The target is a bacterial globin domain-containing protein, with the sequence: MSPDTTTHVQTSWEKIKPISEQAAQLFYGRLFEVYPEVRPMFKGDMKAQGRMLMAILSNAVDSLNKLEAIVQPVKNMGARHAGYGVNPGDYDKVAAALLWTLGQGLGDDFTPEVKAAWVEVYTLLADTMQAGAAEQAV

The starting binder is a 117-residue nanobody (VHH), with the sequence: QWQLVESGGGLVQAGGSLRLSCTASGFDFIMFVMGWYRQTAGNEREWVAQIDSGGYAEYADSVKGRFTISRDNAKNTVYLQMNSLKPEDTAVYYCAAQEGFGSPPSWGQGTPVTVSS

The predicted pose of the binder on its target:
Amino acid sequence: MSPDTTTHVQTSWEKIKPISEQAAQLFYGRLFEVYPEVRPMFKGDMKAQGRMLMAILSNAVDSLNKLEAIVQPVKNMGARHAGYGVNPGDYDKVAAALLWTLGQGLGDDFTPEVKAAWVEVYTLLADTMQAGAAEQAV
Amino acid sequence: QWQLVESGGGLVQAGGSLRLSCTASGFDFIMFVMGWYRQTAGNEREWVAQIDSGGYAEYADSVKGRFTISRDNAKNTVYLQMNSLKPEDTAVYYCAAQEGFGSPPSWGQGTPVTVSS
Repeated sequence: MSPDTTTHVQTSWEKIKPISEQAAQLFYGRLFEVYPEVRPMFKGDMKAQGRMLMAILSNAVDSLNKLEAIVQPVKNMGARHAGYGVNPGDYDKVAAALLWTLGQGLGDDFTPEVKAAWVEVYTLLADTMQAGAAEQAV
Repeated sequence: QWQLVESGGGLVQAGGSLRLSCTASGFDFIMFVMGWYRQTAGNEREWVAQIDSGGYAEYADSVKGRFTISRDNAKNTVYLQMNSLKPEDTAVYYCAAQEGFGSPPSWGQGTPVTVSS
């Protein structure tokens, strides 16, 4: 992970934090519009789900400075999510909704460079989670 | 396996203070958003506060300015400092850990708090 990639993601996330409730609404709206089959995975109050989404994403973004320290925790998280019923294709659906949401929230600041940085980070995290799931499936 | 164990509840007079603790075991604690909820009989659990691994805290309007959530990642512990307590704060307080979409929250057993007038 290059320092430029980390900087792009963290700097752009600082712009999303002040509108975190709006960002969560955009994300779930897009996700359920395009991929209605995932809606049963999300139970309870959607305001609470939005707060949790933004906090979980903030955790991930803050951890980019210490990727080696979080590799095993991220693998363990992936294994737990497979146990929750998350399929490999679900990561792509979440990625699509997240990138769309970032584009809406950042507007002109969602440059090709910022988008590429988010794709790189998400792909690394998703691949690490799926590797953890595969190790536990034996 | 994983466990959340709350402590610090009890009986306190209105205007008083309590500090709740919740220790996690069997968790990759840094990967979880930690939170506190409370519940009275016959009602749904009410979100009170949450804190991410970077220390960003959020609070329900009813407790803002009176309650402070904090976490010690080295000790796998989350705290809720409750000041200026009111009788309406009487509830069973639950520690919660949440990660990822679609995951259910992990709950502690709860610690009762009673605030007398």

The site is largely helical. It combines nonpolar target residues, including Phe42, Met52, Leu53, Ile56, Pro73, Val74 and Met77, with polar and charged ones, including Lys17, Arg51, Asn59, Arg80, His81 and Tyr84. Nanobody residues are numbered sequentially, not by an antibody scheme. All structures, and all verdicts on whether a mutation strengthens, weakens or preserves binding, are computed rather than measured. Each trial modifies the best design so far, called the incumbent.

Trial 1 combines M31Y in CDR1 with F101I in CDR3. The starting binder cannot be placed reliably on the target, so the contacts of its residues are unknown. Benchmarked against the incumbent, the variant ranks lower for predicted binding. Its placement is also uncertain, and the loss cannot be assigned to either mutation.

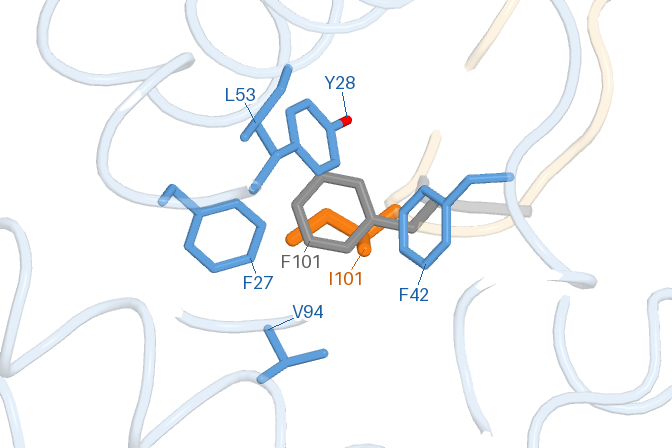
F101I is shown with target Phe27, Tyr28, Phe42, Leu53 and Val94, with the old side chain in gray, the new one in orange and target residues in blue. Dashes in these pictures mark polar contacts in a single prediction; the description keeps to bonds found in a majority of the models.

Trial 2 makes M31L, replacing the binder's flexible Met31 with a branched residue of similar size. With this mutation, predicted binding is essentially untouched. The binding mode remains unresolved, and the methionine stays.

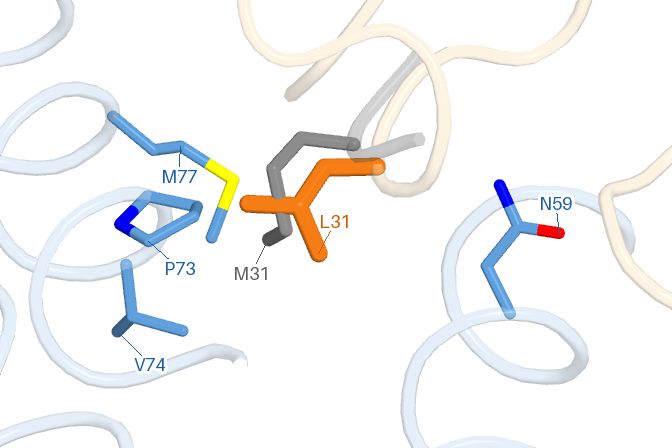
M31L is shown with target Asn59, Pro73, Val74 and Met77.

Trial 3 makes Q50M in CDR2, exchanging an amide for a nonpolar thioether. The variant's computed affinity is similar to the incumbent's. No dependable contacts emerge to interpret, and the binder keeps Gln50.

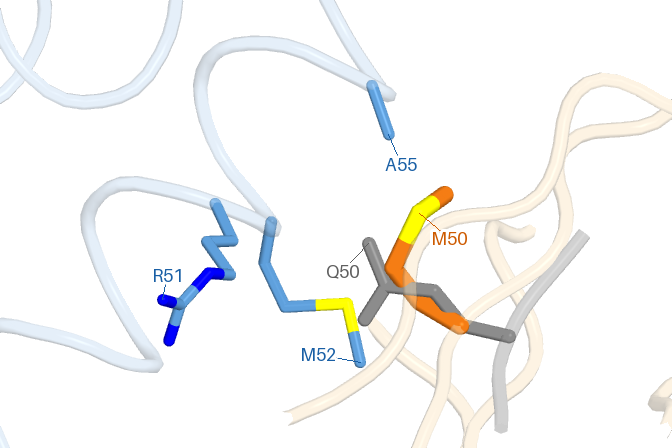
Q50M is shown with target Arg51, Met52 and Ala55.

Trial 4 makes F101L, turning an aromatic CDR3 side chain into an aliphatic one. If it is introduced, binding is expected to stay about the same. The ring appears dispensable in this background, although the complex is still poorly defined, and the mutation is not kept.

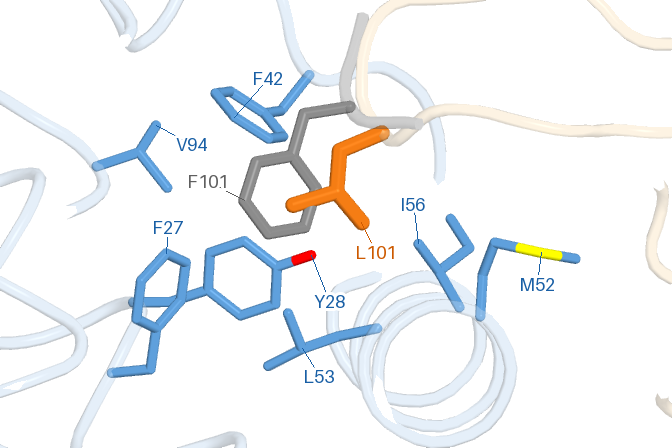
F101L is shown with target residues including Phe27, Phe42, Met52, Leu53 and Ile56.

Trial 5 pairs V33W, which adds a bulky ring to CDR1, with D52L, which removes a charge from CDR2. This variant is modelled to bind less tightly than the incumbent. Without a trustworthy structure or separate tests of the two mutations, the cause remains open.

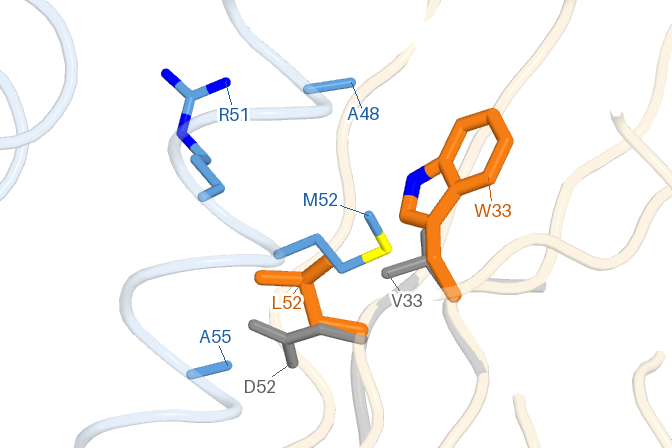
V33W and D52L are shown with target Ala48, Arg51, Met52 and Ala55, with the old binder laid onto the new pose.

Trial 6 combines V33I, a small enlargement in CDR1, with E99R, a charge reversal in CDR3. Compared with the incumbent, the pair is predicted to reduce affinity. The reversal is the more drastic chemical change, but no reliable contacts tie the loss to it.

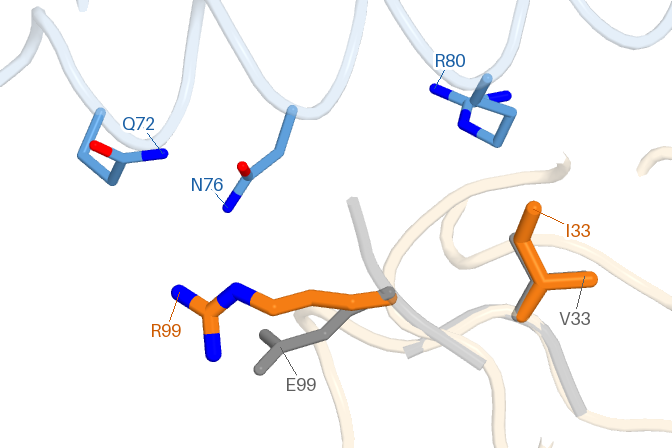
E99R and V33I are shown with target Gln72, Asn76 and Arg80, with the old binder superimposed on the new pose.

Trial 7 makes G102F, placing an aromatic ring at a CDR3 position that has no side chain. Set against the incumbent, the variant ranks about equally for predicted binding. Its orientation on the target is still unsettled, and the starting design stands.

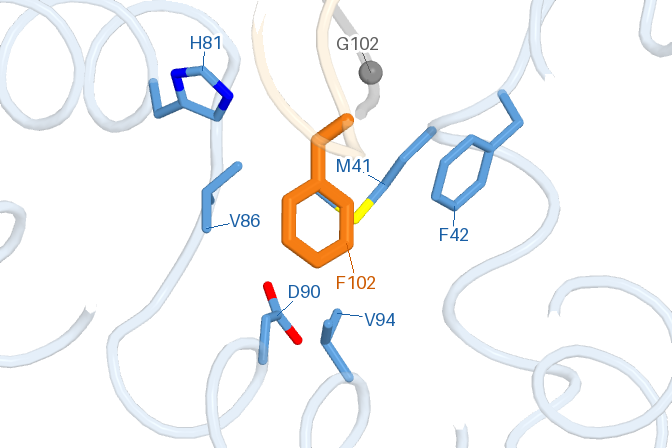
G102F is shown with target residues including Met41, Phe42, His81 and Val86.

Trial 8 combines D52T, which replaces the binder's charged Asp52 with a small neutral residue, and F101I in CDR3. With both mutations, binding is predicted to improve, and the variant becomes the incumbent. The complex now has a well-defined arrangement: binder Thr52 rests against target Ala55, and binder Ile101 sits among target Phe27, Phe42 and Leu53. Threonine plausibly suits a nonpolar neighbour better than a carboxylate, which is costly to strip of water, while isoleucine suits a hydrophobic cluster. Neither mutation is tested alone, and F101I also belongs to the unfavorable pair in trial 1, so the credit goes to the combination.

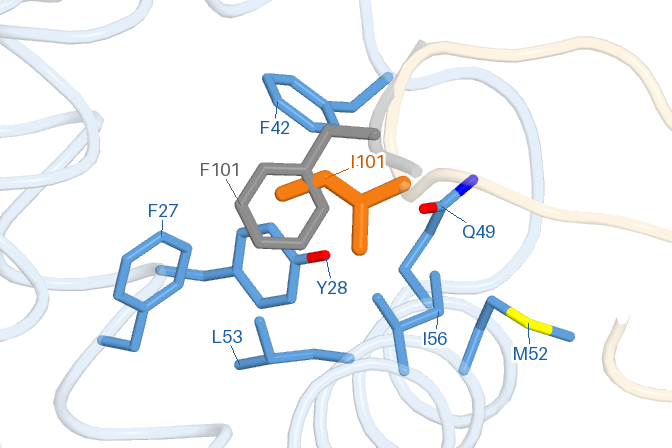
F101I is shown with target residues including Phe27, Phe42, Gln49 and Leu53.

Trial 9 makes M31L in the new background, where binder Met31 lies against target Pro73, Val74 and Met77. Predicted affinity is similar to the incumbent's. Leu31 covers the same patch and adds a backbone hydrogen bond to target Asn59, without evident benefit. The two nonpolar side chains seem interchangeable here, and Met31 stays.

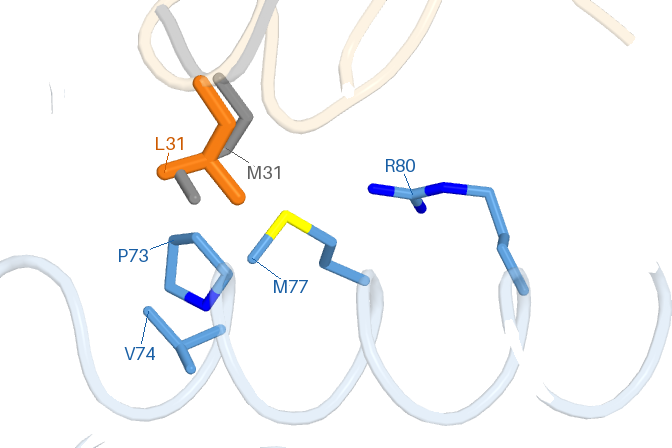
M31L is shown with target Pro73, Val74, Met77 and Arg80.

Trial 10 makes I30Y in CDR1, where Ile30 only grazes target Asn59 and Ile70. With tyrosine introduced, binding is expected to remain about the same. Tyr30 makes fuller contact with target Ile70, but this position may be too peripheral for the extra packing to matter. The incumbent is unchanged.

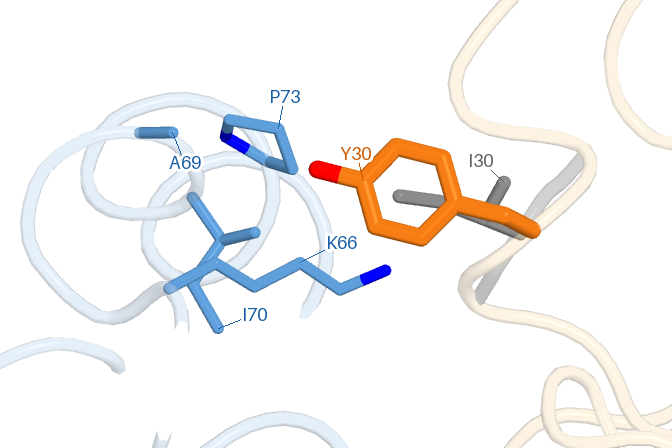
I30Y is shown with target Lys66, Ala69, Ile70 and Pro73.

Trial 11 makes M31H, again replacing the methionine that contacts target Pro73, Val74 and Met77. The variant is modelled to bind far less tightly than the incumbent and is dropped. It can no longer be positioned with confidence. A rigid, polar imidazole is probably a poor match for a nonpolar patch that accepts both methionine and leucine.

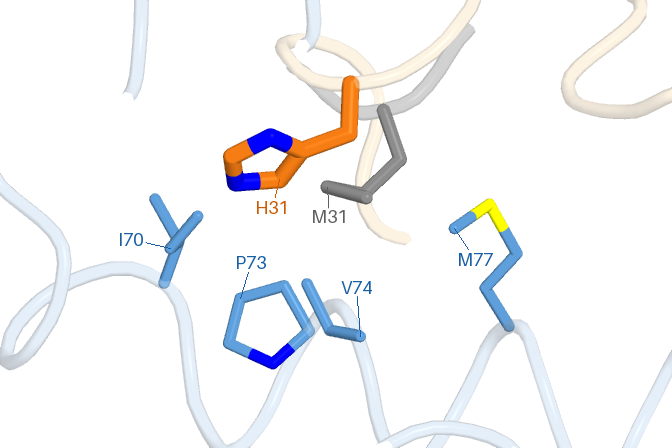
M31H is shown with target Ile70, Pro73, Val74 and Met77.

Trial 12 makes Y56D in CDR2, where Tyr56 has no consistent contact with the target. Compared with the incumbent, the mutation is predicted to enhance affinity greatly, and it is carried forward. Binder Asp56 forms a salt bridge with target Lys17. The likely reason for the gain is that a position previously contributing little now supplies a complementary charge.

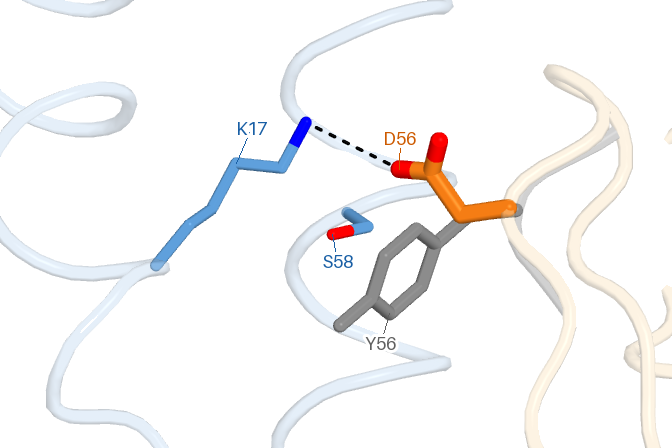
Y56D is shown with target Lys17 and Ser58.

Trial 13 makes E99Y in CDR3. Binder Glu99 lies against target Met77, Arg80 and His81, forming a salt bridge with that arginine and a hydrogen bond to target Tyr84. Benchmarked against the incumbent, the variant ranks far lower for predicted binding and is discarded. Tyr99 instead contacts target Thr128, Met129 and Gly132. Elsewhere, binder Asp28 loses its hydrogen bond to target Asn76 and its salt bridge with target Arg80, and binder Met31 loses contact with target Val74. Exchanging the acid for a large neutral ring appears to remove an anchor and shift the interface as far as CDR1.

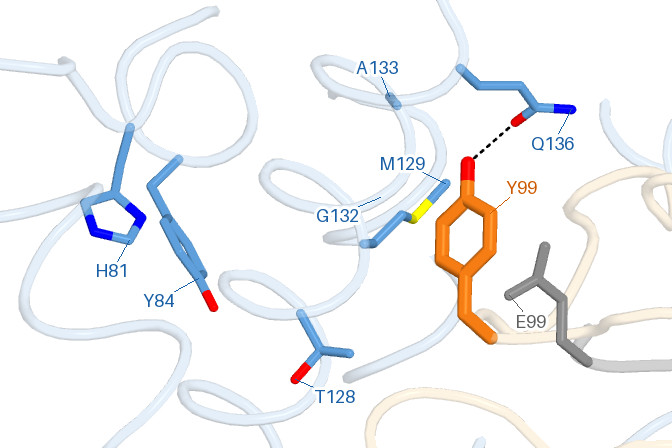
E99Y is shown with target residues including His81, Tyr84, Thr128, Met129 and Gly132.

Trial 14 shortens two CDR3 residues through Q98N and S103G. Binder Gln98 contacts target Met52, and binder Ser103 contacts target Tyr84. If both mutations are made, binding is predicted to be compromised, so neither is kept. Asn98 still reaches target Met52, but Gly103 only brushes target Tyr84. Binder Trp2 also parts from target Arg80, and binder Ile101 from target Phe27. Reduced packing or a more flexible loop could explain the loss, though the two mutations cannot be separated.

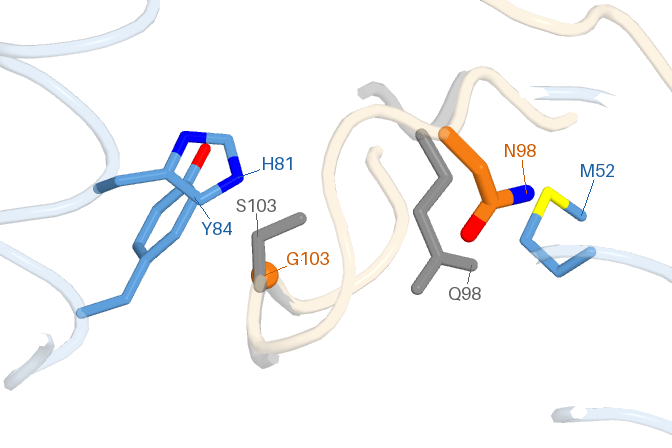
Q98N and S103G are shown with target Met52, His81 and Tyr84.

Trial 15 repeats M31L with Y56D now in place, and with binder Met31 still against target Pro73, Val74 and Met77. Computed affinity is again similar to the incumbent's. As in trial 9, leucine retains these contacts and gains a backbone hydrogen bond to target Asn59, suggesting that either side chain fills the patch adequately. The methionine is retained.

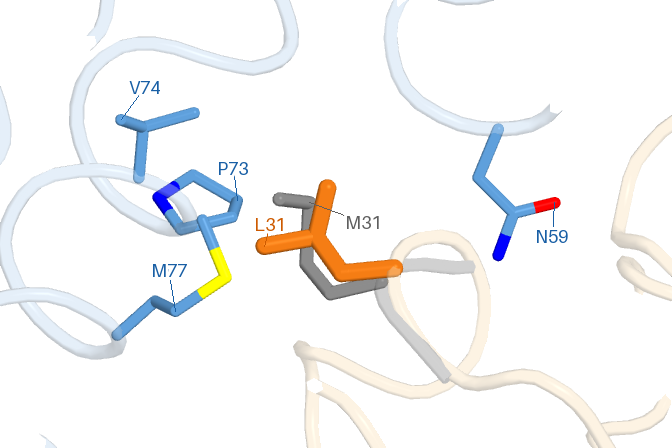
M31L is shown beside target Asn59, Pro73, Val74 and Met77.

Trial 16 makes E99D, removing one methylene from the acid that contacts target Met77, Arg80, His81 and Tyr84. With this mutation, binding is expected to improve greatly, and the variant becomes the incumbent. Asp99 keeps the salt bridge with target Arg80 and the hydrogen bond to target Tyr84. It no longer lies against target Met77, but now rests on the tyrosine and makes a backbone hydrogen bond to target His81.

The surrounding interface adjusts as well. Binder Phe32 gains a backbone hydrogen bond to target Asn59, binder Glu58 meets target Arg51, and binder Ile101 trades target Phe27 for Gln49. Contacts of binder Trp2 with target Arg80 and of binder Pro104 with target Tyr84 are lost. The shorter acid probably lets the loop settle closer while preserving the charge pair. Because the Trp2 and Phe27 contacts disappear both here and in trial 14, their loss alone is unlikely to explain that earlier result.

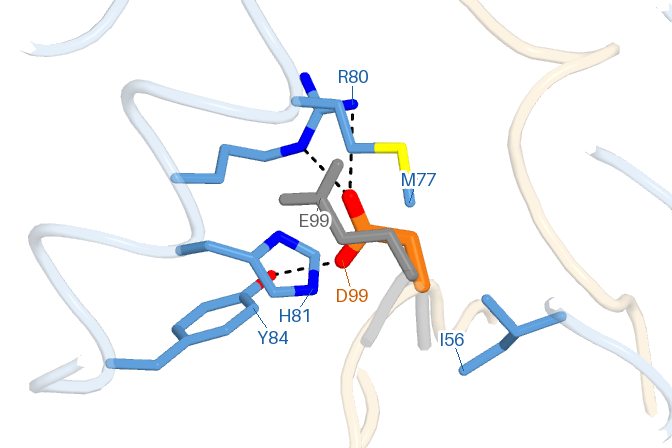
E99D is shown with target Ile56, Met77, Arg80, His81 and Tyr84.

The best design overall carries D52T, Y56D, E99D and F101I. It ranks far above the starting binder for predicted binding, and its interface is modelled with confidence. Its sequence is: QWQLVESGGGLVQAGGSLRLSCTASGFDFIMFVMGWYRQTAGNEREWVAQITSGGDAEYADSVKGRFTISRDNAKNTVYLQMNSLKPEDTAVYYCAAQDGIGSPPSWGQGTPVTVSS

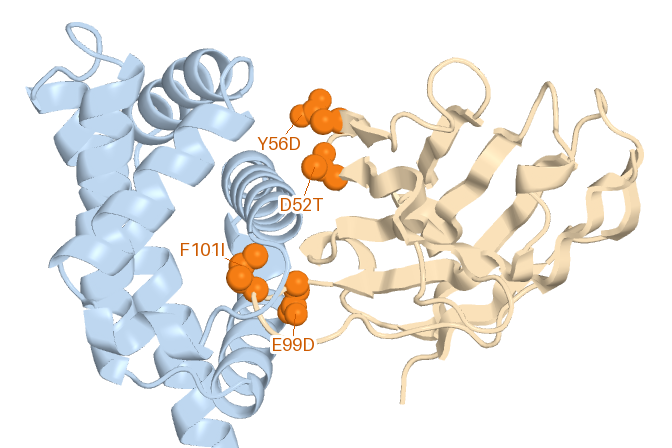
The whole final complex is shown with the target in pale blue, the binder in pale orange and the side chains that differ from the start as orange spheres.

Against this target, the predictions favor a binder that combines hydrophobic packing with well-placed acids. Binder Asp56 pairs with target Lys17, and binder Asp99 engages target Arg80, His81 and Tyr84, where aspartate is strongly preferred to glutamate. Binder Asp28, which is never varied, also pairs with that arginine. Binder Ile101 packs among target Phe42, Met52, Leu53 and Ile56, and is favored jointly with a small, neutral Thr52 against target Ala55. Binder position 31 calls for a medium-sized nonpolar side chain, methionine or leucine, against target Pro73 and Val74.

The predictions argue against histidine at binder position 31, tyrosine at 99, and shortening 98 and 103 together. Tyrosine at 31, larger residues at 33, leucine at 52 and arginine at 99 appear only in unfavorable pairs, so the evidence against each is weaker. Extra contact is not sufficient in itself, since neither tyrosine at 30 nor the added hydrogen bond at 31 raises predicted affinity.